The target was the bacterial small ribosomal subunit protein uS5.

Target sequence: METQELFDQTVAIKRVAKVIKGGRRFKFSAVVVVGDGNGQVGVGIGKAGEIANAIRKATEKAKRSMEKINLFGTTIPHQSMGRQGASTVLLKPASKGTGVIACPTVAAVLTAAGIRDVLTKSLGSNTALNLARATLNGLKQLKDPEQVARNRNKNIEEVSPRLR

Starting binder sequence: SEDQEDDGNTTAEYKEILRLLKEKHKELMAKKGMSEDLRARPNKNAIAIIKMYERKLARVIARDAAQQ

Co-folded model of the target and the binder:
Amino acid sequence: METQELFDQTVAIKRVAKVIKGGRRFKFSAVVVVGDGNGQVGVGIGKAGEIANAIRKATEKAKRSMEKINLFGTTIPHQSMGRQGASTVLLKPASKGTGVIACPTVAAVLTAAGIRDVLTKSLGSNTALNLARATLNGLKQLKDPEQVARNRNKNIEEVSPRLR
Amino acid sequence: SEDQEDDGNTTAEYKEILRLLKEKHKELMAKKGMSEDLRARPNKNAIAIIKMYERKLARVIARDAAQQ
């Protein structure tokens, strides 16, 4: 059976206040991560008067924003630092068996992208939207492993099967 | 930490969030065409997020109980 499996994970829901004429009105903000576990991942935010609708909107936005990420086997090809607002997320390659060492929001983005082994450190703001986007921004900077070997202008004796 | 952030949600809202998160978790576990290996990592994440929200709910309940 030929399939491209997508899954979504809601990583944050918070109440937000909106001031309107005649008083206060509350809405909910939801952050959703979507991925195929094979290099495609997206992050979306949605706002609505009800929690379920905020999640639905965030999911739709995450699906429309999916991007292809360069991986290296079960890990990443090199370290990267992603930033969004006051959040910084450092991503480091890790050996097979390490697992995804990250807080829940960062882990959701990484596993949705298909990463199984990675070390992370979060610096600065810990809001879920900023963390998720900082992580994604760090993933988007990852270079093709073949290009990394060429940039070294040296020995390119080993080529990952994923590069072929 | 993410579970320390004040989301502004009430007790009732956290309970609804948890219901919805658990429903999505069941949907993940029931997906056809997805191998158990592919499902394992998203399953672990879903459990971690549910537990995070359970801690947030417990904190709000304790806070409400401590007020006179």
């Amino acid at each position: 059976m030929e399939t491209q499996e997508l899954f979504d994970q809601t990583v944050a829901i918070k109440r937000v206040a909106k001031v309107i004429k005649g008083g206060r009105r509350f809405k909910f903000s939801a952050v959703v991560v979507v991925g195929d576990g094979n290099g495609q991942v997206g992050v979306g935010i949605g706002k609505a008067g009800e929690i379920a609708n905020a999640i639905r909107k965030a999911t739709e936005k995450a699906k429309r924003s999916m991007e292809k990420i360069n991986l290296f086997g079960t890990t990443i090809p090199h370290q990267s630092m992603g930033r969004q607002g006051a959040s910084t997320v450092l991503l480091k390659p890790a050996s097979k068996g390490t697992g995804v060492i990250a807080c829940p929001t960062v882990a959701a983005v990484l596993t949705a992208a298909g990463i199984r082994d990675v070390l992370t450190k979060s610096l600065g703001s810990n809001t879920a939207l900023n963390l998720a986007r900082a992580t994604l921004n760090g993933l988007k900077q990852l270079k093709d492993p073949e290009q990394v070997a060429r940039n070294r202008n040296k020995n390119i004796e080993e080529v990952s099967p994923r590069l072929r | 930490s993410e579970d320390q952030e004040d989301d502004g949600n009430t007790t009732a809202e956290y309970k609804e969030i948890l219901r919805l998160l658990k429903e999505k978790h069941k949907e993940l576990m029931a997906k056809k065409g997805m191998s158990e290996d592919l499902r394992a990592r998203p399953n672990k994440n879903a459990i971690a997020i549910i537990k995070m929200y359970e801690r947030k709910l417990a904190r709000v309940i304790a806070r409400d109980a401590a007020q006179q």

All structures and binding outcomes described here were predicted by computation rather than measured.

The first step was Glu5Gly, in a binder loop where the glutamate rested against target Thr127. When it was introduced, the predicted complex was essentially no different, and the starting design remained the baseline. Glycine made no lasting contact, and binder Glu2 lost its hold on target Thr105, which suggested that these loop contacts contributed little.

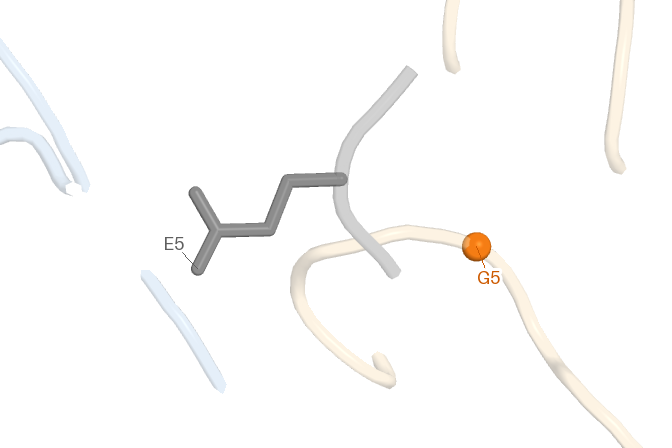
Glu5Gly, with the old binder laid onto the new pose, the old side chain gray and the new orange; target residues, blue elsewhere, are too distant to appear. In every panel, a dashed line is a polar contact in that particular model; only those that persist from model to model count as bonds in the text.

Leu21Val altered a residue in the binder's first helix that packed against target Thr10. For this substitution, predicted binding was lower, and leucine stayed. Valine made no steady contact with the target, probably because its shorter side chain could not span the gap. Its branching close to the backbone also suits a helix less well.

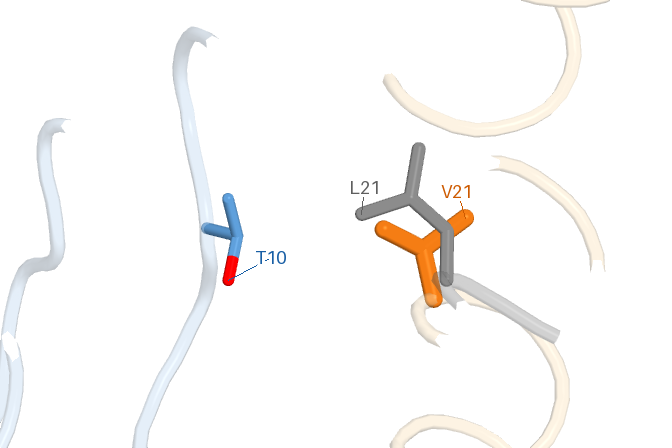
Leu21Val beside target Thr10.

Glu5Asn returned to the loop glutamate that lay against target Thr127. With asparagine there, the modelled association seemed to hold, and the baseline was unchanged. The new side chain formed a hydrogen bond to the backbone of target Asn126, but an exposed bond of this kind may gain little over bonding to water.

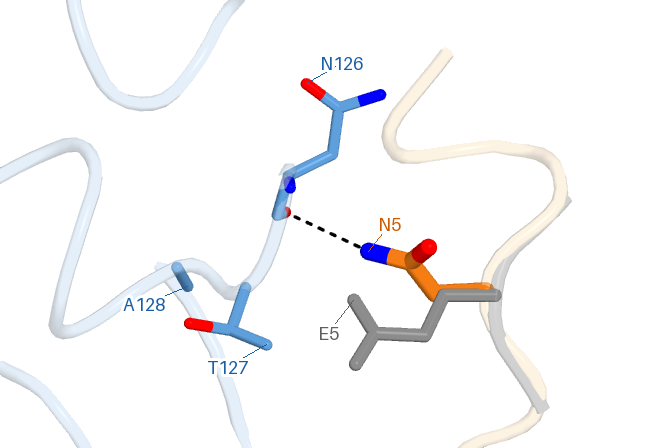
Glu5Asn with target Asn126, Thr127 and Ala128.

In the binder's second helix, Ile49Leu replaced a side chain that packed against target Val11. When it was introduced, the predicted complex was weaker, so isoleucine was retained. Leucine still touched Val11 and also reached target Pro104, so the contacts did not explain the loss. The different branching of the two isomers may have affected their fit.

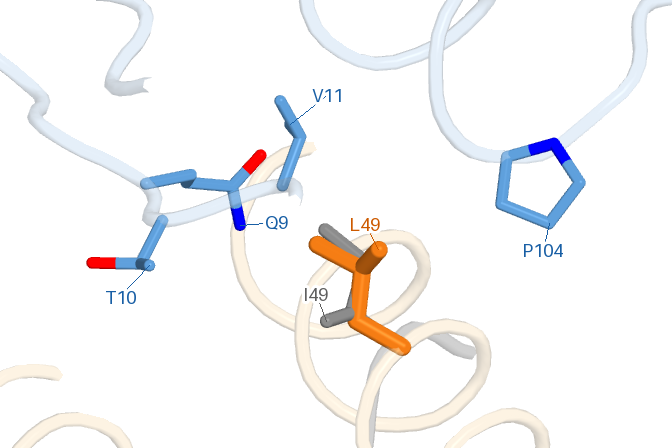
Ile49Leu with target Gln9, Thr10, Val11 and Pro104.

Glu2Tyr changed a binder loop residue that hydrogen-bonded to the side chain and backbone of target Thr105 and packed against Thr105 and Leu131. For this substitution, computed binding was steady, and the baseline stood. Tyrosine gave up those contacts and only grazed target Asn126, implying that the binder depended little on this end of its chain.

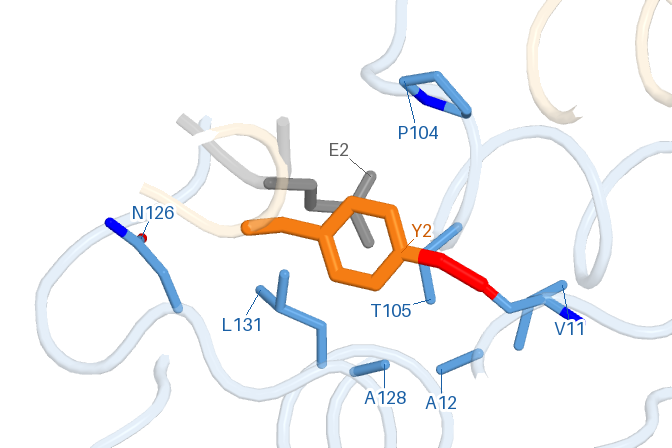
Glu2Tyr with target residues including Thr105, Asn126 and Leu131.

Lys31Leu lay in the loop between the binder's helices, where lysine hydrogen-bonded to the backbone of target Leu6 and leaned on target Phe7. With leucine, the predicted association seemed to deteriorate sharply, and the substitution was discarded. The variant could not be placed reliably on the target, so its contacts were unknown. A plausible explanation was that lysine offered both a hydrocarbon stem for the aromatic ring and an amino group for the backbone, whereas a leucine side chain cannot form hydrogen bonds.

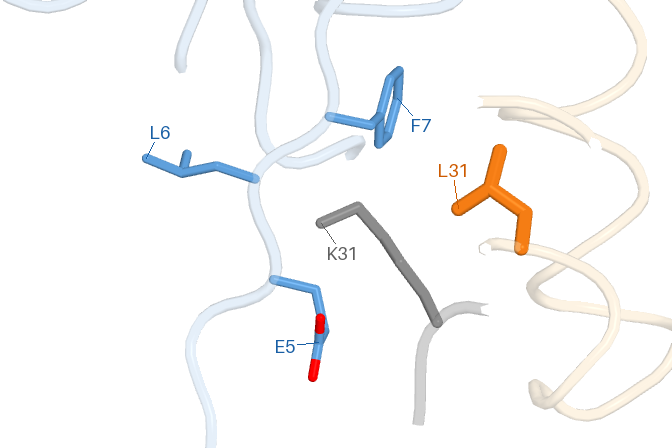
Lys31Leu laid onto the earlier design's pose, with target Glu5, Leu6 and Phe7.

Asp37Gln removed the charge from a second-helix residue that formed a salt bridge with target Arg116. When it was introduced, the modelled complex was about as tight as before, and the baseline was kept. Glutamine packed against Arg116, while binder Arg41 gained a hydrogen bond to that residue's backbone. These contacts may have offset the missing ion pair.

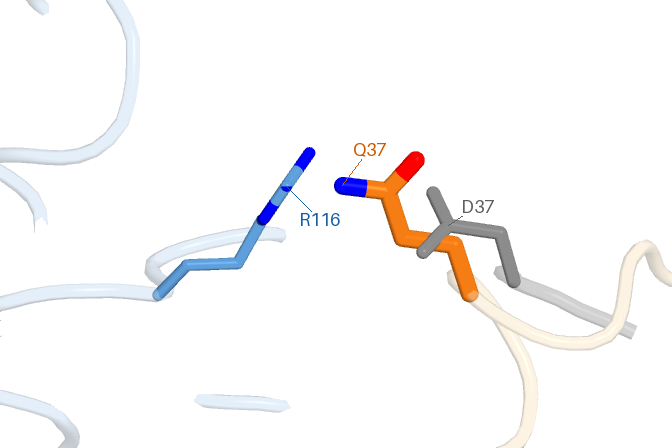
Asp37Gln beside target Arg116.

Glu5Ile put a hydrophobic side chain in place of the glutamate next to target Thr127. Predicted binding was steady, and the substitution was not carried forward. Isoleucine lay against target Asn126, and binder Ile49 picked up a contact with target Pro104. Position 5 of the binder appeared largely indifferent to side-chain chemistry.

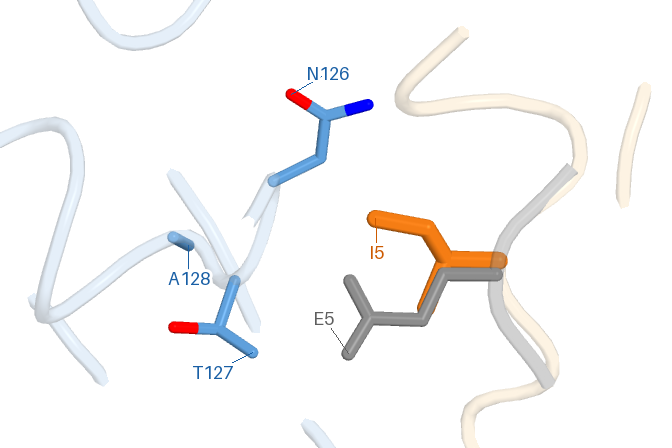
Glu5Ile with target Asn126, Thr127 and Ala128.

Asn45His changed a second-helix residue that hydrogen-bonded to target Gln9, Thr111 and the backbone of Ala107, and also packed against Thr111. With histidine, the computed association seemed to deteriorate, so asparagine stayed. The ring touched Ala107 and Thr111 but kept only the hydrogen bond to Thr111. The backbone of binder Pro42 also lost its bond to Gln9, although binder Ile49 gained contacts with target Gln9 and Pro104. The compact amide probably matched this cluster of polar groups better than the bulkier ring did.

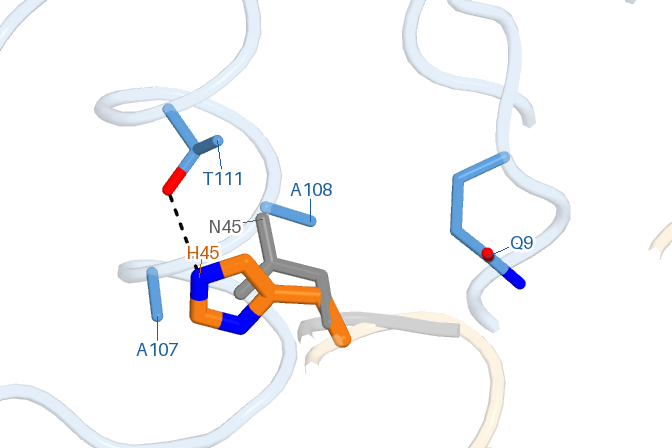
Asn45His with target Gln9, Ala107, Ala108 and Thr111.

Leu20Met replaced a first-helix residue seated on target Ile51, Ala52 and Ile55. When it was introduced, the predicted complex was much the same, leaving the baseline in place. Methionine kept Ile51 and Ala52 but not Ile55, and binder Ile17 lost touch with Ile51. At target Arg15, a backbone hydrogen bond passed from binder Asp7 to Gly8, and binder Glu13 added packing. This nonpolar patch apparently tolerated another hydrophobic side chain of similar size.

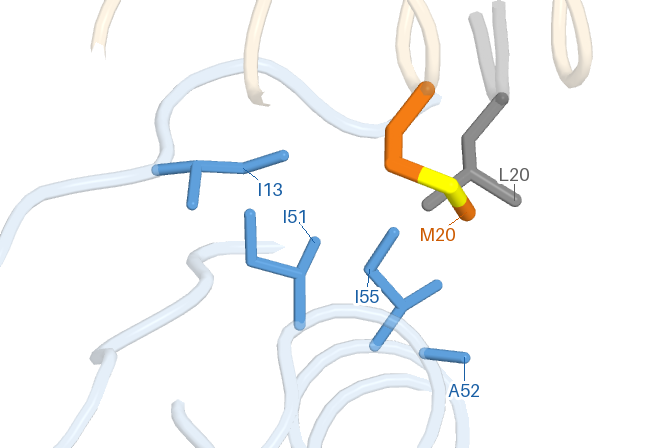
Leu20Met with target Ile13, Ile51, Ala52 and Ile55.

Gly33Phe added a ring to the loop between the helices, where glycine only brushed target Thr3 and Glu5. For this substitution, modelled binding was steady, and glycine remained. Phenylalanine packed against target Glu5 and Phe7, but binder Met34 lost its own contact with Phe7, and binder Pro42 and Asn45 lost their hydrogen bonds to target Gln9. The gains and losses may have cancelled.

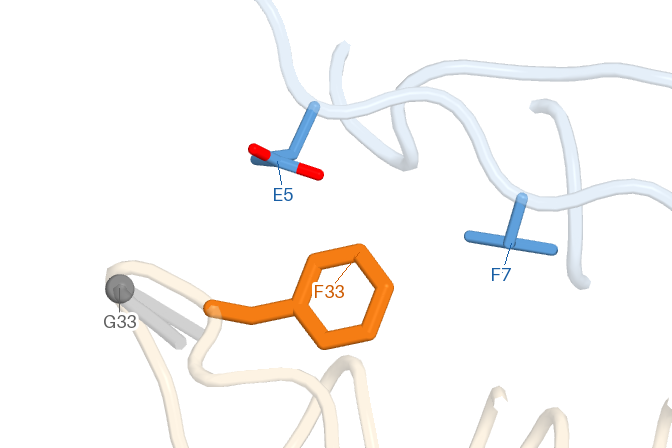
Gly33Phe with target Glu5 and Phe7, the old binder laid onto the new pose.

Glu13Asp shortened a first-helix side chain that formed a salt bridge with target Arg15 and packed against target Phe28. With aspartate, the predicted association seemed to improve, and this variant became the baseline. Both contacts survived, while others shifted. Binder Asn45 gained a hydrogen bond to the backbone of target Pro104 and packing against Ala108, and binder Ile49 reached target Gln9. Binder Asn9 lost its bond to the Arg15 backbone, binder Leu21 its contact with target Thr10, and binder Pro42 its bond to Gln9. The shorter acid may have let the helices settle differently while preserving the ion pair.

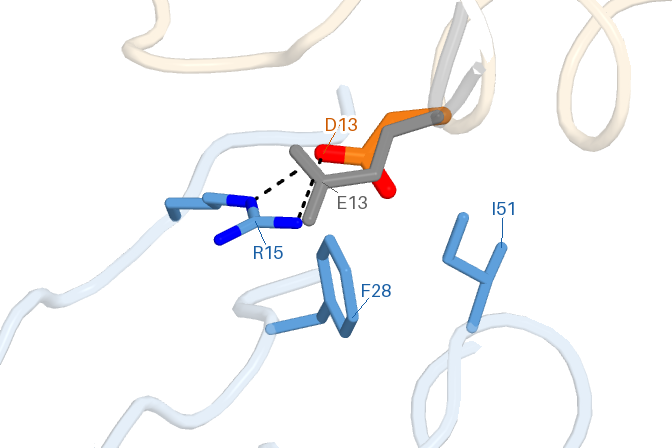
Glu13Asp with target Arg15, Phe28 and Ile51.

Glu5Val was made on this new baseline, in which the glutamate only skimmed target Asn126 and Thr127. When it was introduced, the computed complex was no tighter or weaker to speak of, and it was not adopted. Valine made only glancing contact with Asn126, and binder Asn45 lost its bond to target Pro104. That bond was therefore unlikely to explain the previous step's gain by itself.

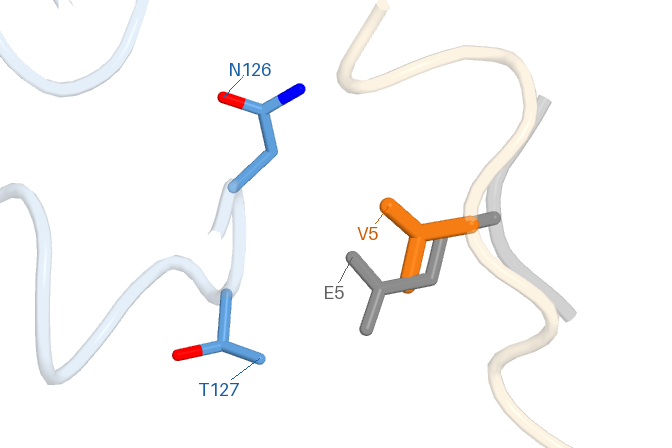
Glu5Val with target Asn126 and Thr127.

Pro42Tyr replaced a second-helix proline that packed against target Phe7 and Thr111. For this substitution, predicted binding was higher, and Tyr42 joined Asp13 in the baseline. Tyrosine kept both contacts and extended to target Gln9. Binder Asn9 regained its bond to the backbone of target Arg15, and binder Leu21 and Lys31 packed against target Thr10 and Phe7, respectively, while binder Asn45 lost its contacts with target Pro104 and Ala108. The ring probably covered this surface more fully, and removing proline may also have steadied the helix.

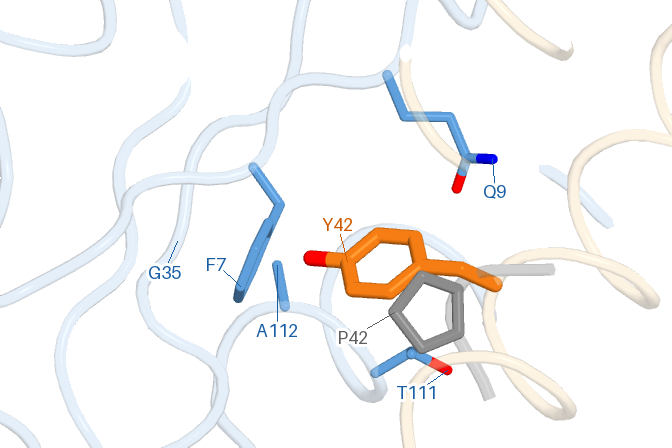
Pro42Tyr with target Phe7, Gln9, Gly35, Thr111 and Ala112.

Lys24Gln neutralized a first-helix residue that formed a salt bridge with target Asp8. With glutamine, the modelled association seemed to hold, and the baseline kept its lysine. The amide hydrogen-bonded to target Thr10 instead, apparently exchanging one polar contact for another of similar value.

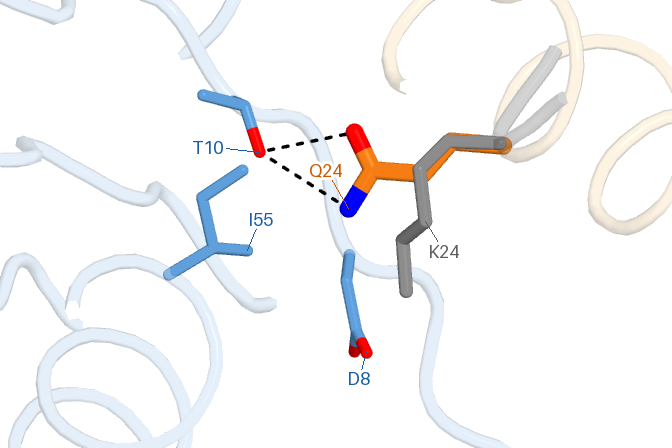
Lys24Gln with target Asp8, Thr10 and Ile55.

Asp37Glu lengthened the binder's acidic partner for target Arg116. When it was introduced, the predicted complex was essentially no different, and aspartate stayed. Glutamate preserved the salt bridge and added packing against Arg116. Taken with the glutamine variant, this suggested that neither exact length nor charge was critical here.

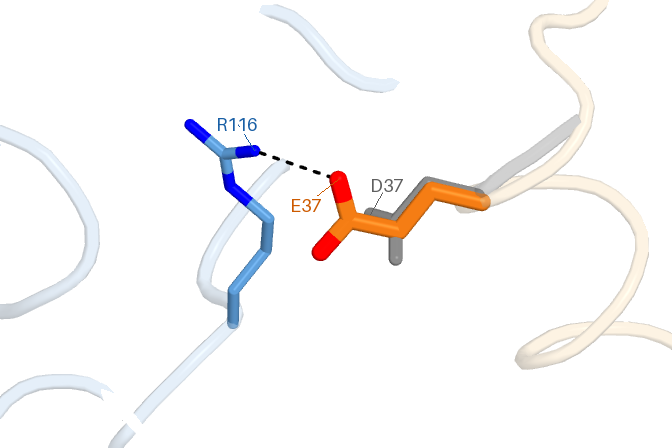
Asp37Glu beside target Arg116.

The best design overall carried Glu13Asp and Pro42Tyr. It was predicted to bind far better than the starting design, and its interface was modelled with confidence.

Final binder sequence: SEDQEDDGNTTADYKEILRLLKEKHKELMAKKGMSEDLRARYNKNAIAIIKMYERKLARVIARDAAQQ

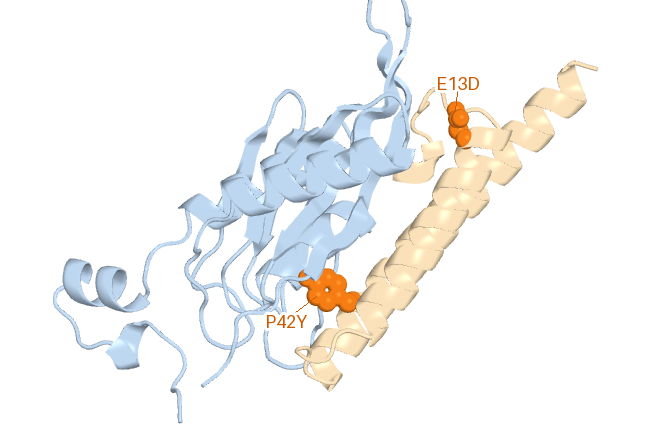
The whole final complex, with the target pale blue, the binder pale orange and the side chains from Glu13Asp and Pro42Tyr as orange spheres.

The predictions favored a binder that covered the target strand from Phe7 to Arg15 together with the neighboring helices. At one end, they favored a short acid at binder position 13, paired with target Arg15 and resting on Phe28. At the other, they favored tyrosine at binder position 42, spanning target Phe7, Gln9 and Thr111, and lysine at position 31, reaching the backbone of target Leu6. Between these, the preferred binder residues were Leu21 against target Thr10, Ile49 against target Val11, and the small amide of Asn45 bonded to target Ala107 and Thr111. Either leucine or methionine served at binder position 20, over target Ile51 and Ala52.

The substitution most clearly to avoid was Lys31Leu. Shortening binder Leu21 to valine, exchanging Ile49 for leucine and enlarging Asn45 to histidine also lowered predicted binding. The substitutions tried at binder positions 2, 5, 24, 33 and 37 made little computed difference, even when they created new contacts.